# Nanobody variants against arsenate reductase

Target, arsenate reductase from Gammaproteobacteria: MSVEIYHNPRCSKSRATLALLEENGVTPDIRLYLENPPTEAQLADVISQLGITPRELLRKGEAEYKENNLNDDSLSDQQIIALMVQFPRLIERPIVITNGKARIGRPPEAVLEIL

Starting nanobody: QVQLQESGGGLVQPGSSLRLSCAASGFKFLGYLMHWVRQAPGKGPEWVSSISRLGRITNYATSVKGRFSISRDNPSKTLYLQMNSLRPEDSAVYYCARDDLKSDSDYEDEFQYRGQGTQVTVSS

Backbone model:
Amino acid sequence: MSVEIYHNPRCSKSRATLALLEENGVTPDIRLYLENPPTEAQLADVISQLGITPRELLRKGEAEYKENNLNDDSLSDQQIIALMVQFPRLIERPIVITNGKARIGRPPEAVLEIL
Amino acid sequence: QVQLQESGGGLVQPGSSLRLSCAASGFKFLGYLMHWVRQAPGKGPEWVSSISRLGRITNYATSVKGRFSISRDNPSKTLYLQMNSLRPEDSAVYYCARDDLKSDSDYEDEFQYRGQGTQVTVSS
């Protein structure tokens, strides 16, 4: 059984989630998604496992949100996913993935639901 | 008062190794994740590596993975960075930093709880 975390080391929630995984005896595979983004297919699978829409995963405060007109309601889910892969700062973090399930670590304790 | 003191930097040639140390005092060292961060002239801080409280989980920036190794000795309250196969682009002031797990997660950290740093210069 493998656990993966989409991790941003500069984000306190991401680090707190990683610490919580260690406290629960889990050593996850760490994806530094800002440097090694998922493929569009991988991200689509993660969004499905989260049970949300692609738009719900967006970080609206990032410069790339405005620069790429992500406020445009006519953008398709696939277009939004493509933009998140191209500009990975748009992806909300951390995301913990295991056993075909995913949770956003906001708060960090939410990830305990899928361990 | 939180105090962090980095040491072990120097002027070396490409391909050399250095081991940085960080002595911590004024806080419960075991209670915190620890980081190495570096800053080159004219650039913002660059995260290098992190280590979990018990040392079981480590991770590294892609630029240093496979060459650098982070470790900690909790009884002596000391953090280490073993740097192998050094390159000119590794030249920077290196800081050890205590993690700040504050609830405001939307800001990227500047790693504010850090020491004075130790200079590493790699030149041919």
């Amino acid at each position: 059984m493998s656990v993966e975390i989409y991790h941003n080391p500069r984000c306190s929630k991401s680090r707190a989630t990683l610490a919580l995984l260690e406290e629960n005896g889990v050593t996850p595979d760490i994806r530094l998604y800002l440097e090694n983004p998922p493929t569009e297919a991988q991200l689509a699978d993660v969004i499905s496992q989260l049970g949300i829409t692609p738009r719900e995963l967006l970080r609206k405060g990032e410069a790339e949100y405005k620069e790429n007109n992500l406020n445009d309601d006519s953008l398709s889910d696939q277009q939004i996913i493509a933009l998140m892969v191209q500009f990975p700062r748009l992806i909300e973090r951390p995301i913990v993935i295991t056993n075909g399930k995913a949770r956003i670590g906001r708060p960090p304790e939410a990830v305990l639901e899928i361990l | 008062q939180v105090q962090l003191q980095e040491s072990g930097g120097g002027l070396v040639q490409p391909g050399s190794s250095l081991r940085l140390s960080c002595a911590a005092s004024g806080f419960k060292f075991l209670g915190y994740l620890m980081h190495w961060v570096r800053q080159a002239p004219g650039k913002g801080p660059e995260w290098v590596s992190s280590i979990s409280r018990l040392g079981r989980i480590t991770n590294y920036a892609t630029s240093v993975k496979g060459r650098f190794s982070i470790s900690r000795d909790n009884p002596s309250k000391t953090l280490y960075l073993q740097m192998n196969s050094l390159r000119p682009e590794d030249s920077a002031v290196y800081y050890c930093a205590r993690d700040d797990l504050k609830s405001d997660s939307d800001y990227e950290d500047e790693f504010q709880y850090r020491g004075q740093g130790t200079q590493v210069t790699v030149s041919s």

The site had a basic side and a partly nonpolar, partly acidic side. The binder's acidic CDR3 faced target R10, R15, R59, R89 and R106. CDR1 and CDR2 met the target helix carrying L18, A19, E22 and E23, while framework W47 rested on target P9 and L32.

All structures and binding effects here were inferred by computation, not observed in experiments. Numbering is sequential along each chain and follows no antibody scheme. Each candidate was compared with its parent, the best design up to that point.

## 1. R56N

Binder R56, in CDR2, lay against target E22 and made a backbone hydrogen bond to it. The predicted effect of asparagine was negative, and the parent stayed. The candidate could not be placed reliably on the target, so its contacts offered no explanation.

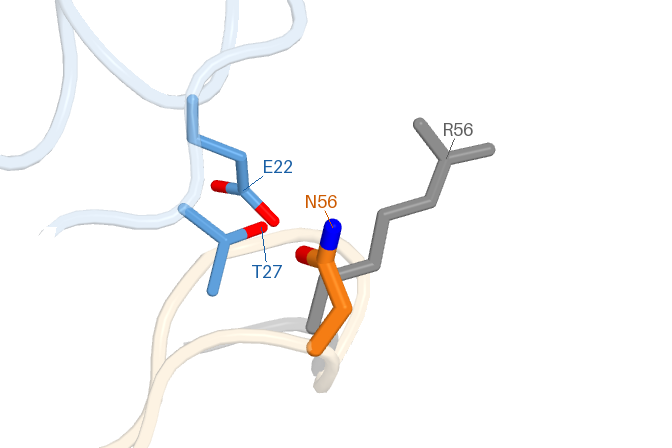
R56N near target E22 and T27, with the old side chain gray, the new one orange and target residues blue. Each close-up shows one of several predicted models, with close polar atoms joined by dashes; the description keeps to bonds found in a majority of the models.

## 2. L33F

In CDR1, binder L33 touched target R15 and A19. Phenylalanine was predicted to boost binding, and this candidate became the parent. F33 sat against target L18 and A19, while binder R56 lost its packing against target E22. The larger ring probably covered this nonpolar part of the helix better than leucine had.

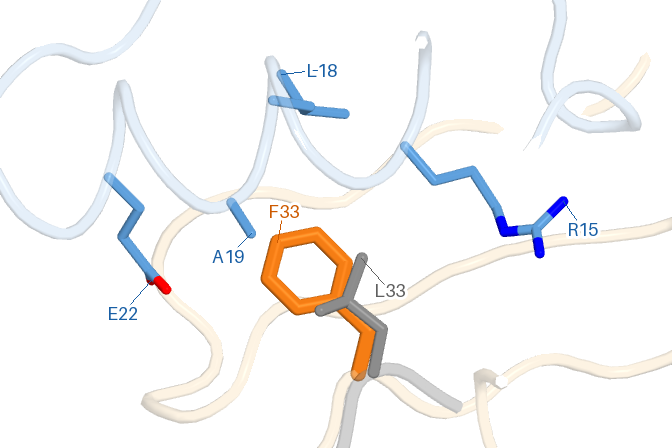
L33F beside target R15, L18, A19 and E22.

## 3. S52G

Binder S52, in CDR2, leaned on target E22 and hydrogen-bonded to it. Removing its side chain had a positive predicted effect, and the change was carried forward. G52 only grazed target E22, but binder F33 now contacted that glutamate and binder R53 formed a salt bridge with it. Serine may have obstructed interactions worth more than its own.

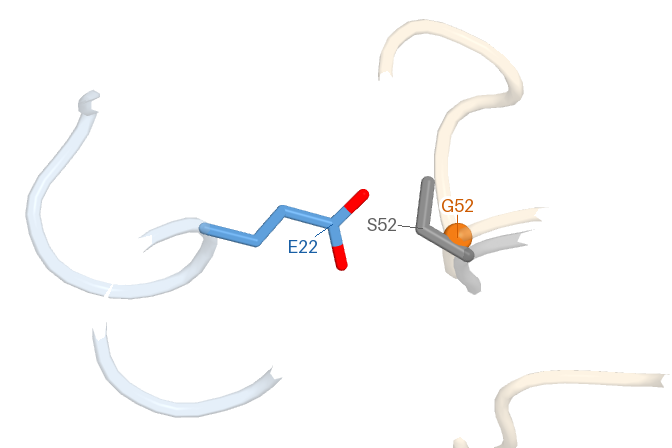
S52G beside target E22.

## 4. R53F

CDR2 residue R53 formed salt bridges with target E22 and E23, plus a backbone hydrogen bond to E22. Phenylalanine was predicted to diminish binding and was not kept. F53 preserved the backbone bond and lay across target A19, E22 and E23. An uncharged ring was apparently a poor substitute for a positive partner beside these carboxylates.

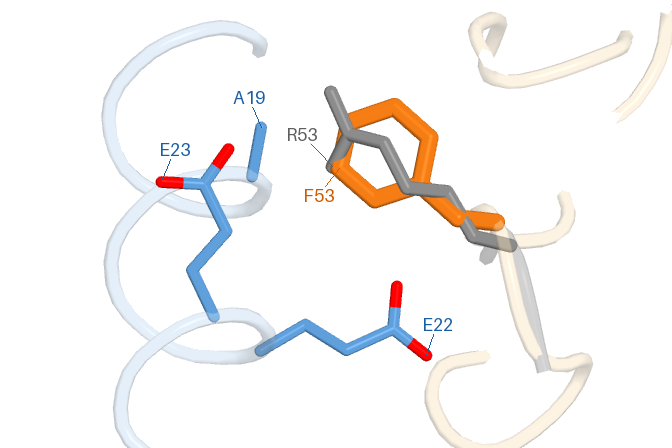
R53F with target A19, E22 and E23.

## 5. N59F

Binder N59, in CDR2, rested on target I30. With phenylalanine there, the predicted effect was strongly negative, and the parent stood. F59 reached target H7, L18, I30 and L32, and binder R53 gained a hydrogen bond to the backbone of target A19. These added contacts did not explain the loss, although the ring may have been too bulky for the space.

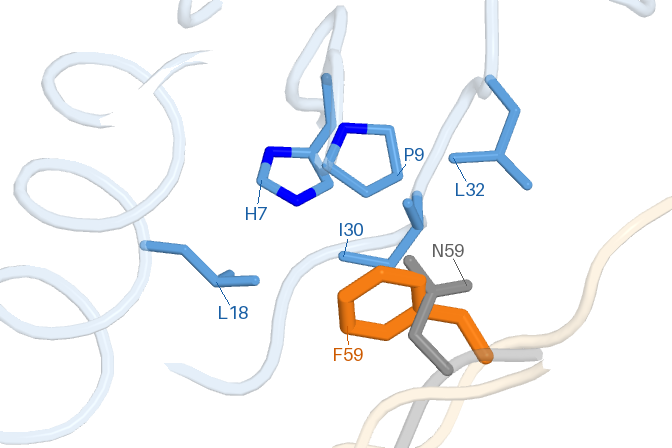
N59F among target H7, P9, L18, I30 and L32.

## 6. F33R+L54H

Binder F33 covered target L18, A19 and E22, whereas L54 in CDR2 only brushed E22. The pair was predicted to diminish binding and was dropped.

R33 still touched target L18 and A19 and formed a salt bridge with E22, which H54 hardly reached. Binder R53 lost its own bridge to target E22 and binder I57 left target L18, though binder D104 gained a backbone hydrogen bond to target K13. Arginine may have disturbed its neighbors on the helix, but neither change was tested alone.

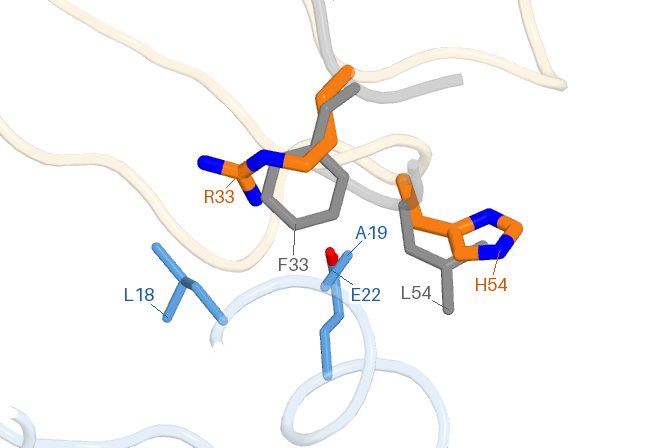
F33R+L54H near target L18, A19 and E22.

## 7. S103D

In CDR3, binder S103 made a backbone hydrogen bond to target S12. Aspartate left predicted binding about the same, so the parent was retained. D103 formed a salt bridge with target K13 in place of that bond, plausibly an even trade.

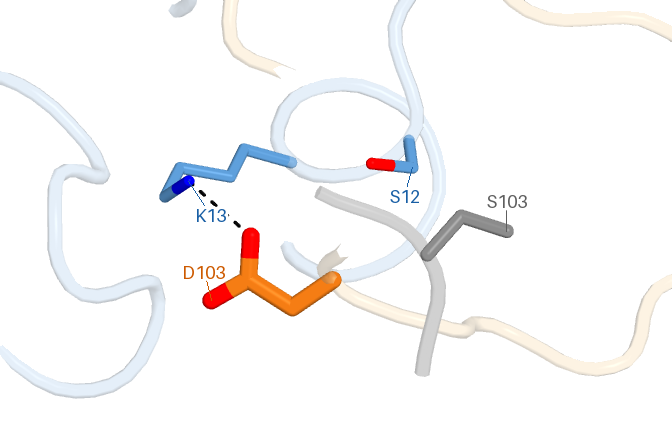
S103D beside target S12 and K13.

## 8. Y107E+Q112G

Both changes lay in CDR3, where Y107 made only glancing contact with target R10 and Q112 had no consistent target partner. Their predicted effect was positive, and both passed into the new parent.

E107 merely skirted target R10 and R93, and G112 made no lasting contact, but binder F111 gained packing against target P9. Extra negative charge may have suited the basic surface, or glycine may have let the loop settle differently. The credit could not be assigned to either change.

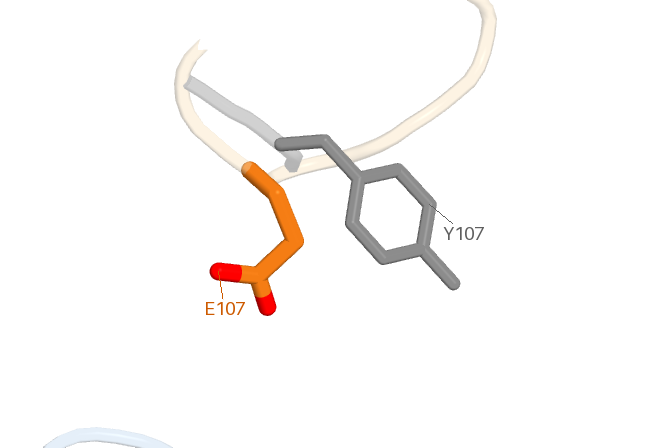
Y107E, with no target residue close enough to be drawn.

## 9. S103D

In the new parent, binder S103 still made its backbone hydrogen bond to target S12. The predicted effect of aspartate was neutral, and serine stayed. D103 again paired with target K13, suggesting that the nearby CDR3 changes had not altered the balance of this exchange.

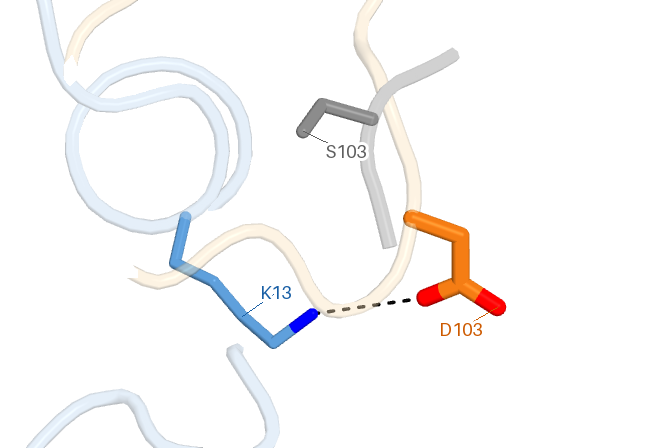
S103D near target K13, with the old binder laid onto the new pose.

## 10. E110D

Binder E110, in CDR3, held a salt bridge with target R10. Shortening it to aspartate was predicted to diminish binding, so glutamate remained. D110 lost the bridge and made only marginal contact with target R15. Since the charge was unchanged, the likely cause was the reach lost with one methylene group.

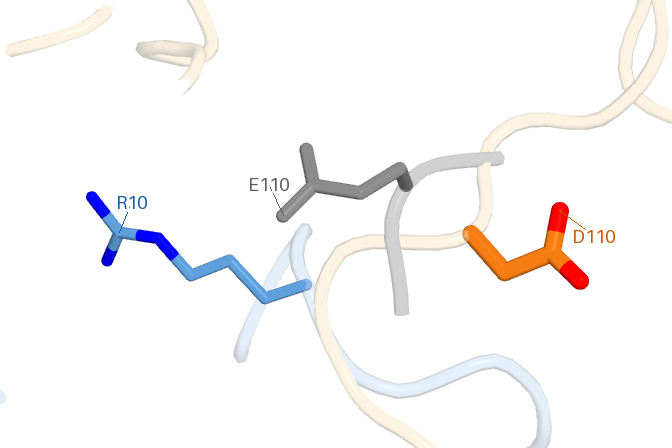
E110D with target R10.

## 11. D106L+E107S

CDR3 residue D106 formed a salt bridge with target R106 and backbone hydrogen bonds to target R59 and R93. Binder E107 lay at the fringe of target R10 and R93. The predicted effect of replacing both was strongly negative, and the candidate was set aside.

L106 had no stable contact, and S107 scarcely met target R10. Binder E108 also lost its hydrogen bond to target N8 and its bridges to R10 and R89, while binder E110 gained a backbone hydrogen bond to target R15. Removing the two acids together seemed to unsettle the wider polar network.

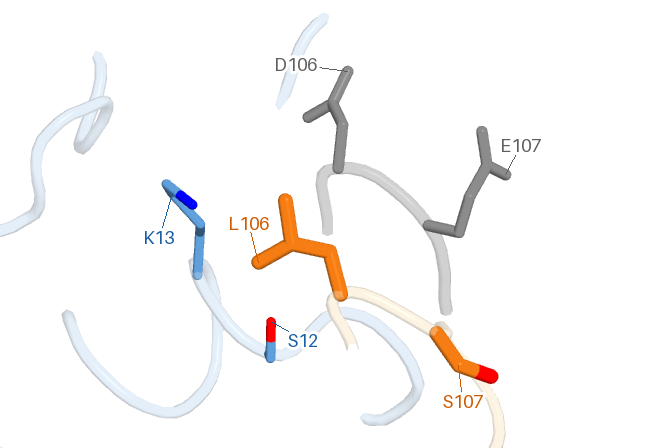
D106L+E107S with target S12 and K13, the old binder laid onto the new pose.

## 12. I57Y+D106Y

Binder I57, in CDR2, nestled among target L18, E22, T27 and P28, while binder D106 engaged target R59, R93 and R106. The two tyrosines were predicted to diminish binding greatly, and neither was kept. No dependable bound arrangement emerged. Crowding at binder position 57 and lost charge at 106 were both plausible, but could not be separated.

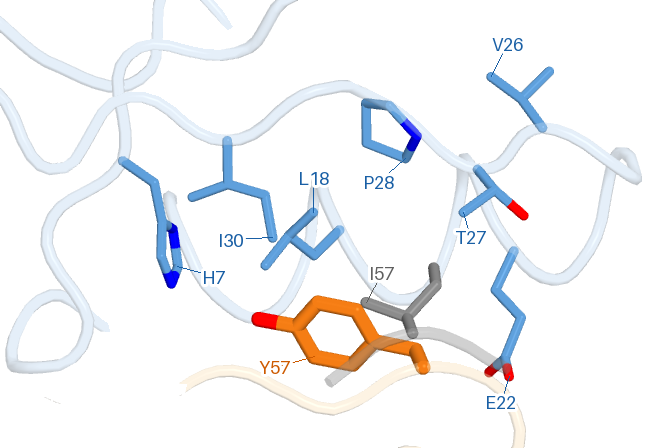
I57Y among target H7, L18, E22, V26, T27, P28 and I30.

## 13. D99E

Binder D99, in CDR3, lay against target R15 and formed a salt bridge with it. Lengthening it to glutamate had a negative predicted effect, leaving the parent in place. E99 kept both interactions, so the contacts did not account for the result. The longer chain may have needed a less comfortable conformation.

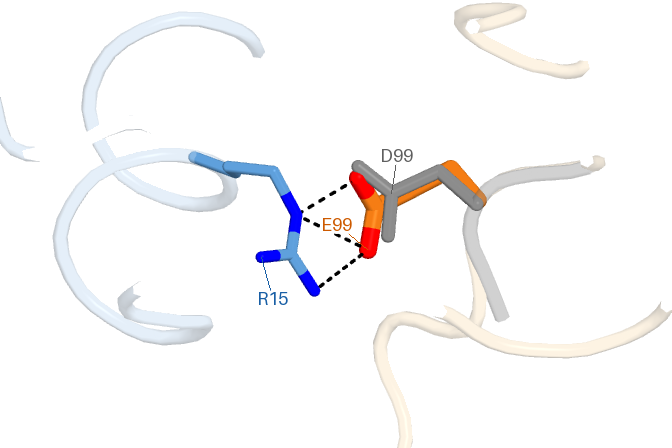
D99E beside target R15.

## 14. F33Y

The ring of binder F33 contacted target L18, A19 and E22. Adding a hydroxyl was predicted to diminish binding, and phenylalanine was retained.

Y33 stayed on target A19 and hydrogen-bonded to E22, but left L18. Binder R53 lost its bridge to target E22, and the backbone hydrogen bond to target S12 passed from binder S103 to K102. The new polar contact probably came at the expense of nonpolar packing and the existing arrangement around the glutamate.

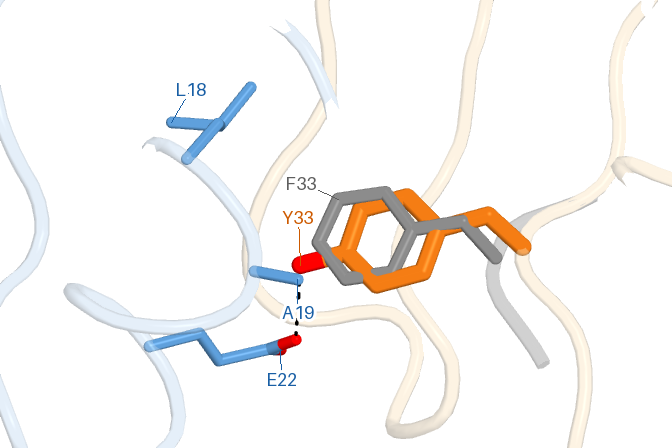
F33Y with target L18, A19 and E22.

## 15. G52R+D99W

Binder G52 had minimal contact with target E22, and binder D99 was packed and charge-paired with target R15. For the combined change, the predicted effect was strongly negative, and the parent was unchanged. The modelled complex was too uncertain to read contacts from. Added bulk at either position, or removal of the acid facing target R15, could have been responsible.

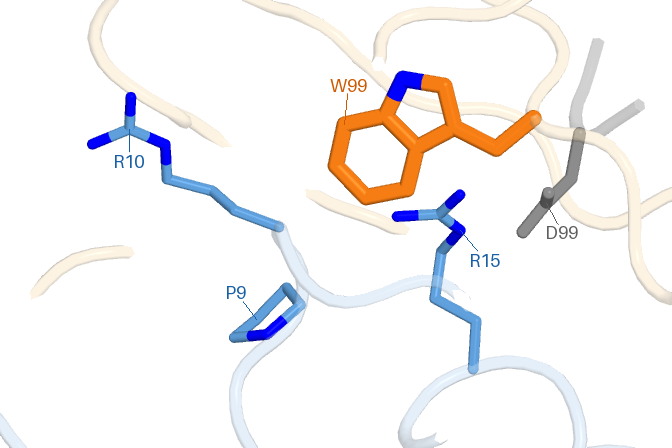
D99W near target P9, R10 and R15.

## 16. D109S

CDR3 residue D109 made backbone hydrogen bonds with target R10 and a salt bridge with target R15. Serine was predicted to diminish binding and was not adopted. S109 kept only the backbone-to-backbone bond with target R10, and binder E110 lost its bridge to that arginine. The aspartate likely both supplied charge and helped position its neighbor.

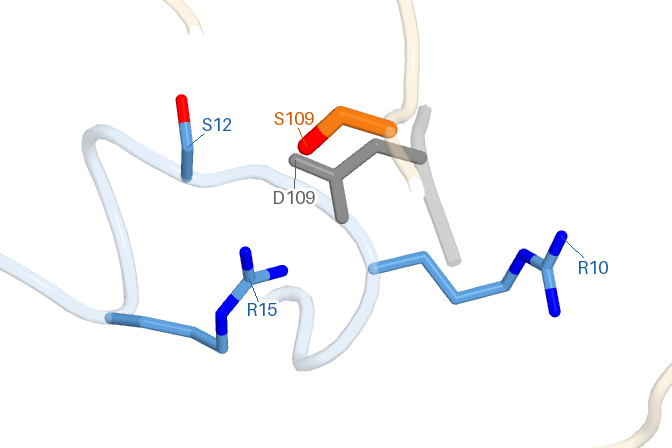
D109S with target R10, S12 and R15.

## 17. F29D+F33Y

In CDR1, F29 had no persistent target contact, while F33 lay on target L18, A19 and E22. Together the changes had a negative predicted effect, and both were dropped.

Y33 touched only target L18. Binder L54 gained packing against target E22, and binder R56 and I57 gained backbone hydrogen bonds to it, but binder R53 lost its bridges to target E22 and E23. Tyrosine alone had already been unfavorable, so it may have contributed here. The role of F29D remained unresolved.

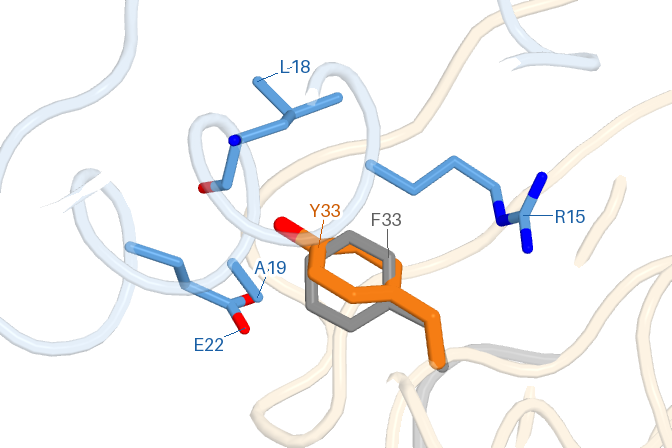
F33Y beside target R15, L18, A19 and E22.

## 18. R53K+S103D

Binder R53 bridged target E22 and E23 and made a backbone hydrogen bond to E22, while binder S103 made one to target S12. Predicted binding was essentially unchanged by the pair, and the parent stayed.

K53 kept the backbone bond and the bridge to target E23, though not the bridge to E22. D103 paired with target K13. Because S103D alone had been neutral, lysine appeared to be an adequate substitute, suggesting that positive charge mattered more than that particular bridge.

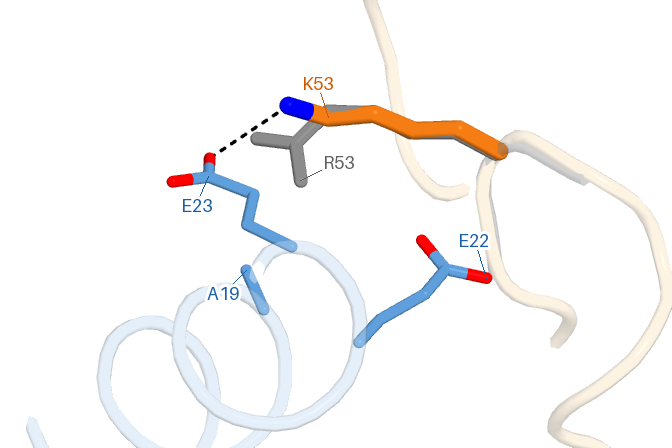
R53K near target A19, E22 and E23.

## The best design and what the predictions favor

Final nanobody: QVQLQESGGGLVQPGSSLRLSCAASGFKFLGYFMHWVRQAPGKGPEWVSSIGRLGRITNYATSVKGRFSISRDNPSKTLYLQMNSLRPEDSAVYYCARDDLKSDSDEEDEFGYRGQGTQVTVSS

Candidate 8 was the best overall, carrying L33F+S52G+Y107E+Q112G relative to the start. It was predicted to bind far better than the starting nanobody, and its interface was modelled with confidence.

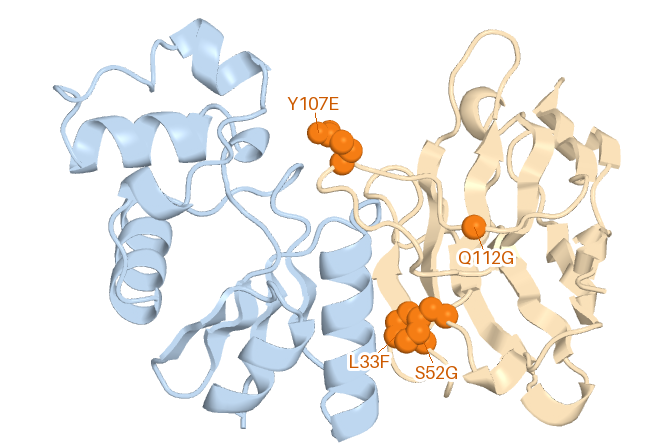
The whole final complex, with the target pale blue, the binder pale orange and side chains that differ from the start as orange spheres.

Against the target's arginines, the predictions favor an acidic CDR3. Binder D99 and D109 pair with target R15, binder E110 with target R10, binder E108 with target R10 and R89, and binder D106 with target R106. Length matters as well as charge, with aspartate preferred at 99 and glutamate at 110. Binder E107 and G112 are favored as a pair, while position 103 accepts serine or aspartate.

Along the target helix, they favor phenylalanine at binder position 33 over target L18 and A19, glycine at binder position 52 to leave room, and a positive side chain at 53 facing the target's glutamates. Binder W47, I57, L101 and F111 supply the surrounding packing, although none was varied alone.

The predictions argue against removing the CDR3 acids that meet arginines, placing a charged or hydroxyl-bearing side chain at binder position 33, or putting phenylalanine at 53 or 59. They favor changes that preserve the neighboring interactions over changes that simply add contacts.